Recognition of a DUF4936 protein by a helical minibinder

The target is a DUF4936 domain-containing protein from Burkholderiales. The site on its surface spans parts of two helices and their neighbouring loops, and the binder is a helical protein of 94 residues.

Target sequence: MAVARELFIYYRAKTADATALQSEVMAHQTRLRNRFPGLQARLLRRPEPADGWHTWMETYALPGHPDGVTEALEQSIEQSAAEALAPLGCTARHVEVFVPCAC

Starting binder: NSEEKRKEAARELAKLLLKLIENPEDKKEILKELFELLAFVPPENQAGEVRLIISTLKANGIEVSSEEAKEALKYVSDEEAKEVLREYIREIER

Modelled complex:
Amino acid sequence: MAVARELFIYYRAKTADATALQSEVMAHQTRLRNRFPGLQARLLRRPEPADGWHTWMETYALPGHPDGVTEALEQSIEQSAAEALAPLGCTARHVEVFVPCAC
Amino acid sequence: NSEEKRKEAARELAKLLLKLIENPEDKKEILKELFELLAFVPPENQAGEVRLIISTLKANGIEVSSEEAKEALKYVSDEEAKEVLREYIREIER
């Protein structure tokens, strides 16, 4: 049985940039869904900022694909994000890979 | 190390795949390079990347000739990946 990789990507951004970041990430995720059919993409944040920063999380899954988010798809997501978020002062993106547990 | 080499192949595949989507008039040259990169994908990852490439090409309306798809067979070593490509070739030739 193939191992379906899912991505969890978190970073911080200034609270002042929250509206712009949300708009840019949502546009970026829409482009990704058009390019990669079946891709599920979400944007979340922690409910409260800390010291003037929000913690954001993007999640990606490809449930119709036996391998999930492949390494090339992961890199496509990250290269597209670099372009979309370049004008924003986000901290480094922490990319974590998880797989569903069988039990 | 082998993890860095694996990530390097994935980064180059991603670059070429996005370039192909954005520049479909250059598809012949970009497809050749894209398929050649499969030789650098670890065998255990080849089937997944081939499936991704095929679904992405279809979703973006990028037509591939049977000759171009047959060239990709030269670069994959994994039997499951070869089977995915053969099925794609059969679909093209249909």

Nothing here is measured in a laboratory: the structures are computed, and each effect is judged from the predicted interface.

At the start, binder helix 1 lies along target E71, A72, Q75, S76 and Q79 and reaches R35. Binder helix 3 meets the target loop from H65 to T70, crosses A72 and L73, and extends to R35, F36 and P37. Each round changes binder residues in the baseline, the best design so far, and is compared with it.

Round 1. R11->H + G48->Y + A59->I + N60->Y is predicted to be strongly deleterious. In the baseline, binder R11 rests against target Q75, and binder A59 against P37. The backbone of binder G48 hydrogen-bonds to target H65, while binder N60 bonds to the backbone of R35. The variant cannot be placed reliably, so its contacts are unknown. Three larger side chains may crowd helix 3, but their effects cannot be separated.

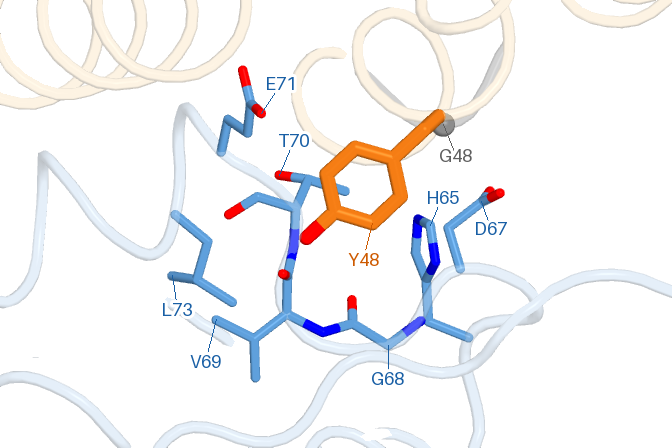
G48->Y near target H65, D67 and T70, with the old side chain gray, the new one orange and target residues blue. Throughout, dashed lines are the polar contacts of just the one model drawn; the text counts only contacts that most of the models share.

Round 2. L52->F alone is predicted to be strongly deleterious. This helix 3 leucine makes nonpolar contact with target A72 and L73, and with phenylalanine no dependable complex emerges. Both residues are hydrophobic, so the likely difficulty is the size and shape of the rigid ring.

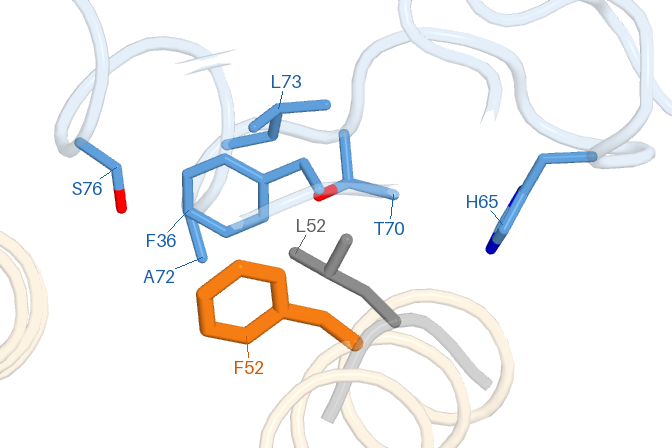
L52->F beside target F36, A72 and L73.

Round 3. The predicted effect of L18->V is neutral. In helix 1, leucine touches target S76, whereas valine touches R35; elsewhere, binder L52 loses its contact with target A72. The position appears to tolerate a smaller aliphatic residue without gaining from it, and the baseline keeps L18.

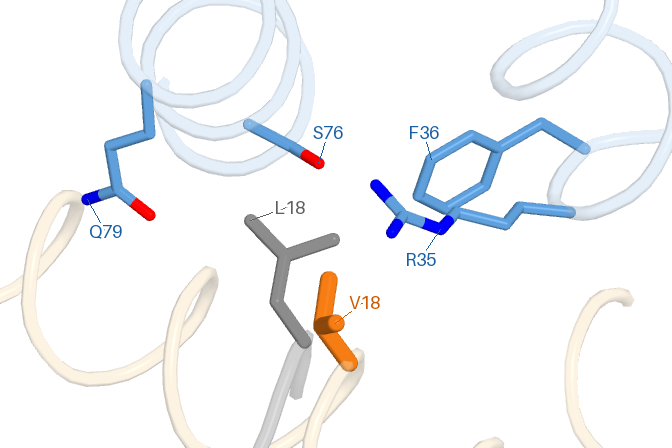
L18->V with target R35, F36, S76 and Q79.

Round 4. K7->R + R11->Y + L18->F + E49->R is predicted to be highly deleterious. Binder K7 has no stable target partner, but E49, in helix 3, hydrogen-bonds to target T70 and the backbone of E71 and A72. A carboxylate suits the exposed amide groups at the start of a helix, and arginine cannot accept such bonds. This may be why the variant finds no clear placement, although the helix 1 changes could contribute.

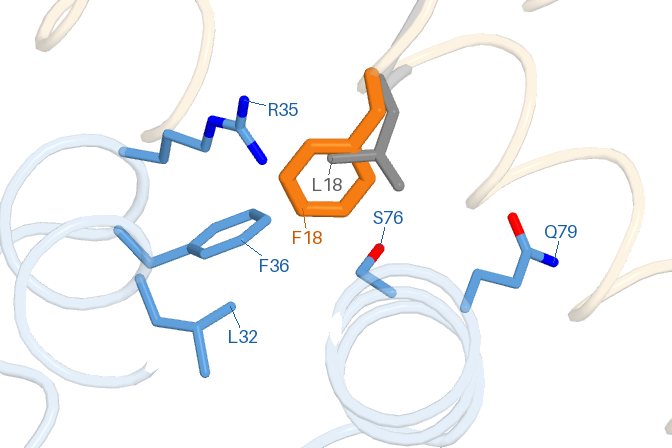
L18->F near target L32, R35, F36 and S76.

Round 5. For L18->F + E49->D + L52->I + A59->S, the prediction is strongly deleterious. The original residues contact target S76, T70 to L73, and P37; their replacements cannot be located with confidence. Aspartate keeps the charge at binder position 49 but may fall short of its partners. Isoleucine also reshapes position 52, so the cause remains open.

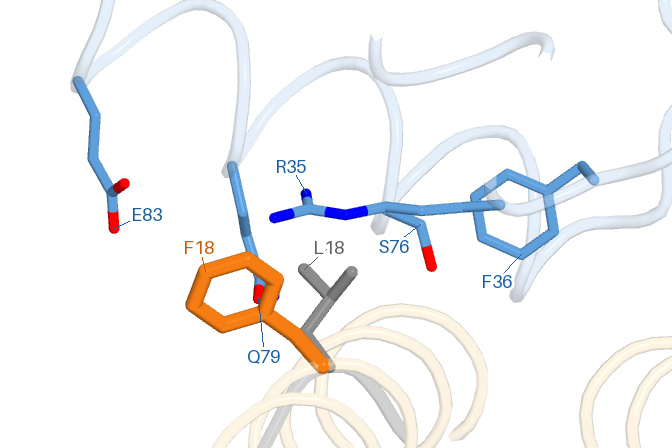
L18->F with target R35, S76, Q79 and E83.

Round 6. L18->E + A47->I + E49->F + L52->Y is predicted to be severely deleterious. Binder A47 only grazes target D67, but the other changes put a charge where leucine met target S76, remove the carboxylate beside T70, and add bulk over A72 and L73. Any of these could explain the lack of a trustworthy complex.

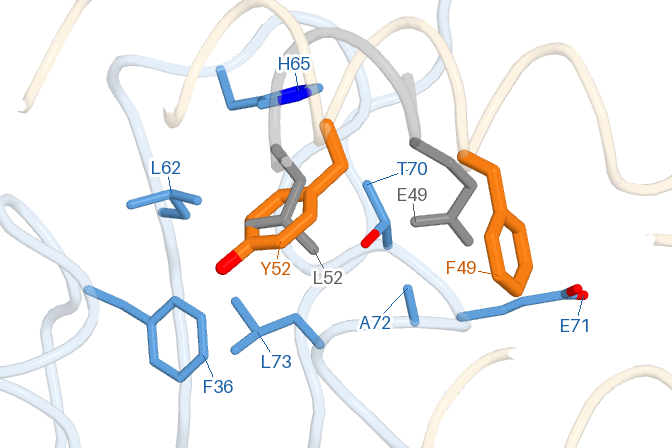
L52->Y and E49->F near target H65, T70, A72 and L73.

Round 7. A10->T carries a large predicted deleterious effect. The helix 1 alanine sits against target E71, and the threonine variant has no settled position on the target. Threonine branches next to the backbone and favors helices less, so the result suggests a tight fit, a need for a stable helix, or both.

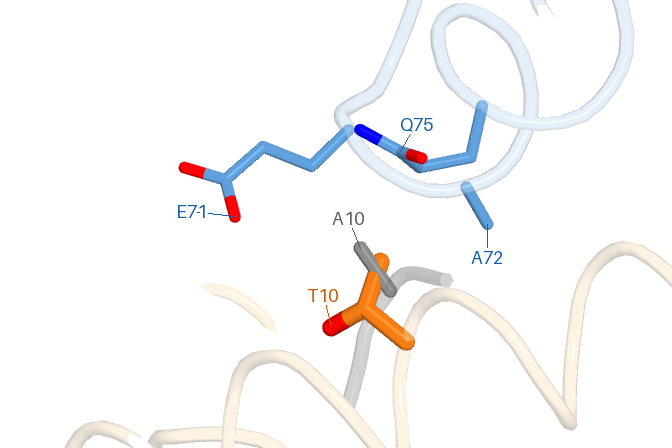
A10->T beside target E71, A72 and Q75.

Round 8. A10->L + R11->E + L18->E + I53->L is predicted to be strongly deleterious. Binder I53 lacks a lasting target contact, while A10, R11 and L18 meet target E71, Q75 and S76. New contacts cannot be assigned. Bulk at position 10 is a plausible cause, as is added negative charge facing an already acidic target helix.

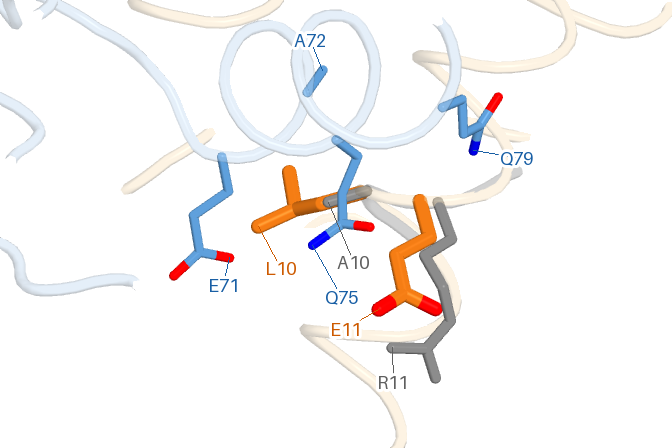
R11->E and A10->L with target E71, Q75 and Q79.

Round 9. Together, R11->Y + A14->V + R51->L + A59->I are predicted to be highly deleterious. Binder A14 nestles against target Q75 and S76, where valine may not fit. Binder R51 lies along target H65 and P66 and forms a salt bridge with D67, which leucine cannot make. The variant's placement is too uncertain to distinguish these explanations.

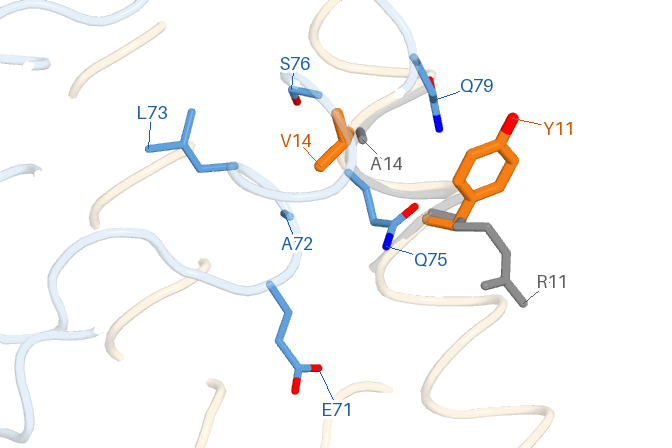
R11->Y and A14->V near target Q75, S76 and Q79.

Round 10. R51->K + S55->T + T56->R + A59->V is predicted to be strongly deleterious. All lie in helix 3, where T56 contacts target F36, and S55 and A59 approach P37, the serine only lightly. No reliable complex results. Lysine retains the charge at 51, but larger side chains facing target F36 and P37 may force the surfaces apart.

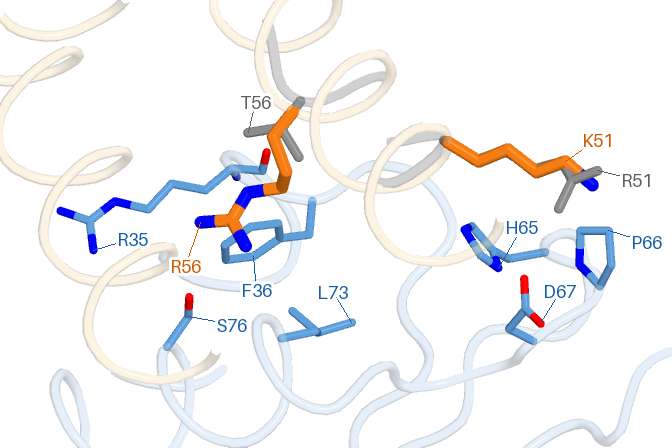
T56->R and R51->K with target F36, H65, P66 and D67.

Round 11. On its own, E49->S is predicted to be severely deleterious. Glutamate bonds to target T70, E71 and A72, and with serine the binder has no well-defined placement. Serine is polar but short and uncharged, suggesting that the site needs glutamate's reach, its charge, or both.

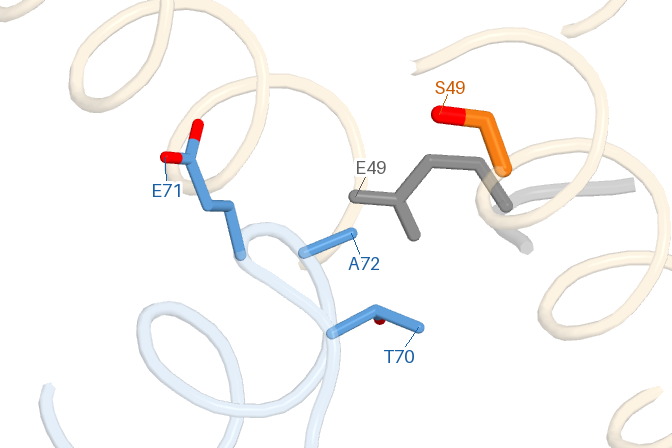
E49->S beside target T70, E71 and A72.

Round 12. I21->L is predicted to be beneficial. This helix 1 position leans on target R35 both before and after, so the contacts do not explain the gain. Leucine may fit the arginine's aliphatic stem better or steady the helix. The variant becomes the baseline.

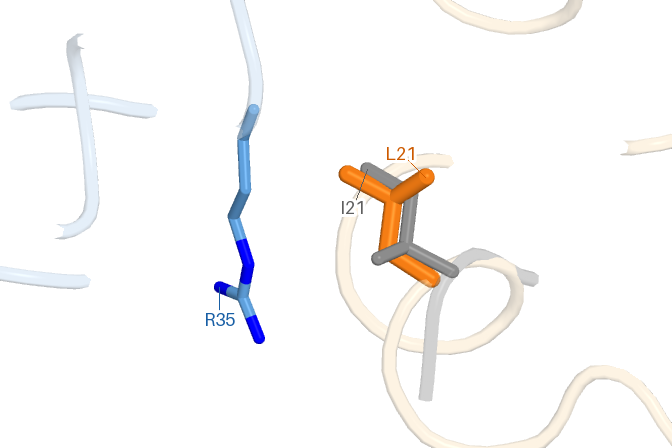
I21->L beside target R35.

Round 13. The prediction for E12->R + E22->D + N45->K + Y88->F is beneficial. In helix 1, D22 keeps the salt bridge with target R35 without the glutamate's close approach to target E83, perhaps easing repulsion. Binder N45 brushes target E71, whereas K45 has no persistent partner; nor do positions 12 and 88, before or after. Binder R51 loses contact with target H65. No single change can be credited, and all four enter the baseline.

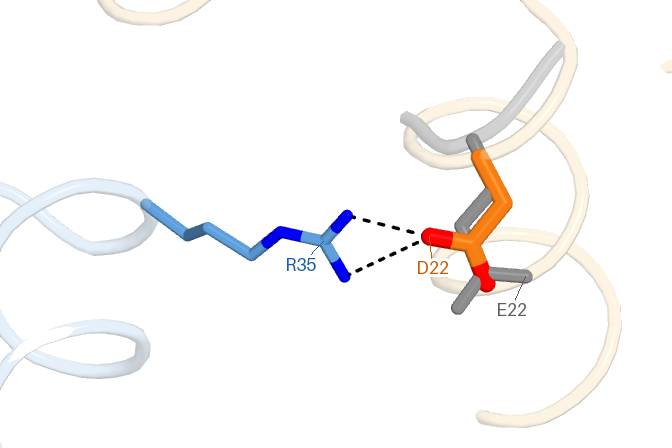
E22->D beside target R35.

Round 14. I92->L is predicted to be neutral. Neither residue at this helix 5 position holds a contact with the target. Binder R51 regains target H65 with no evident benefit, and the baseline retains I92.

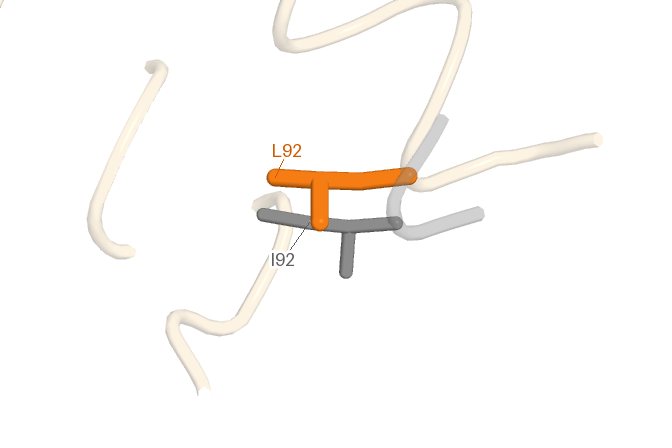
I92->L, with no target residue close enough to draw.

Round 15. R6->E + A14->Y + E49->N + A59->Y is predicted to be strongly deleterious. Binder R6 forms a salt bridge with target E71, which glutamate would tend to repel. Two contacting alanines also become large rings, and position 49 loses both length and charge. Each is a plausible reason that no credible complex appears.

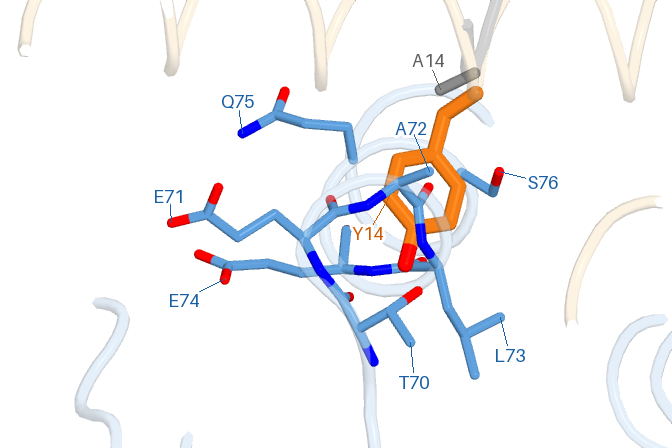
A14->Y near target A72, Q75 and S76.

Round 16. A strongly deleterious effect is predicted for E49->P. Proline cannot reproduce the hydrogen bonds to target T70, E71 and A72, and it may distort helix 3. As with every other variant replacing E49, the binder's position becomes uncertain.

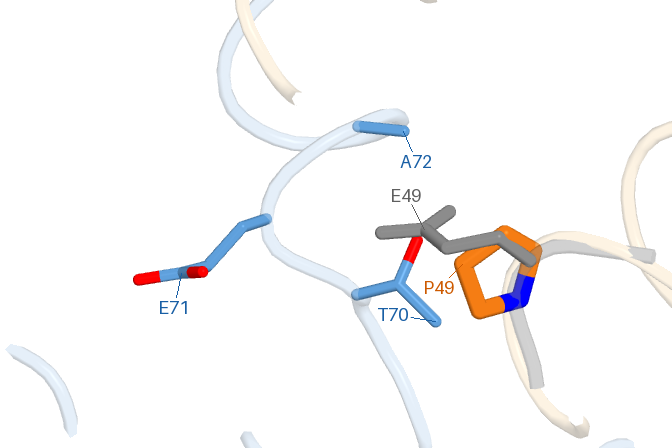
E49->P with target T70, E71 and A72.

Round 17. I89->V is predicted to be neutral. The change trims a helix 5 side chain that has no consistent target contact in either form, and the baseline stays as it is.

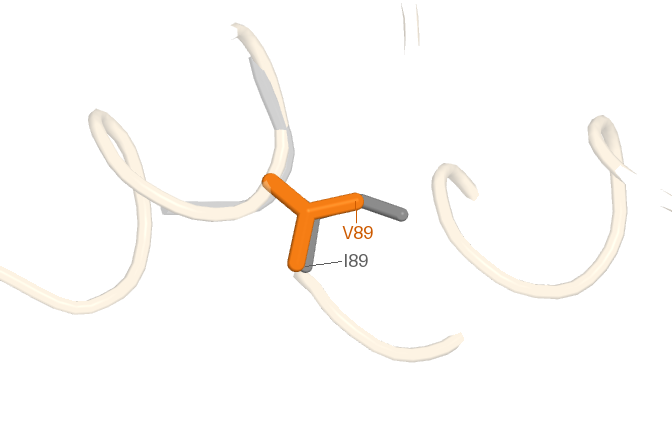
I89->V, with no target residue near enough to show.

The best design is that of round 13, carrying E12->R + I21->L + E22->D + N45->K + Y88->F. Its interface is modelled with confidence and is predicted to be far better than the starting one.

Final binder: NSEEKRKEAARRLAKLLLKLLDNPEDKKEILKELFELLAFVPPEKQAGEVRLIISTLKANGIEVSSEEAKEALKYVSDEEAKEVLREFIREIER

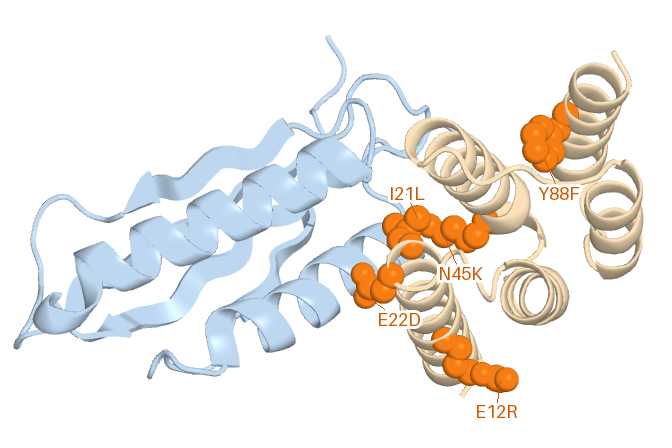
The final complex, with the target pale blue, the binder pale orange and side chains that differ from the start as orange spheres.

Against this target, the predictions favor three binder features most clearly: glutamate at 49, bonding to target T70 and the adjoining helix backbone; leucine at 52, against target T70, A72 and L73; and a small alanine at 10, against target E71. Beside target R35, they prefer leucine to isoleucine at 21, with a neighbouring acid at 22. Aspartate there is supported only as part of a group of changes.

The favored interface also keeps binder R6 paired with target E71, R11 along Q75, N60 bonded to the backbone of R35, and compact residues at 14, 48, 56 and 59, although none of these is tested alone. Binder position 18 accepts leucine or valine, and conservative changes at 89 and 92 make little difference. The predictions argue against replacing E49, enlarging A10 or putting an aromatic ring at 52 and, less directly, against adding bulk where small binder residues meet the target.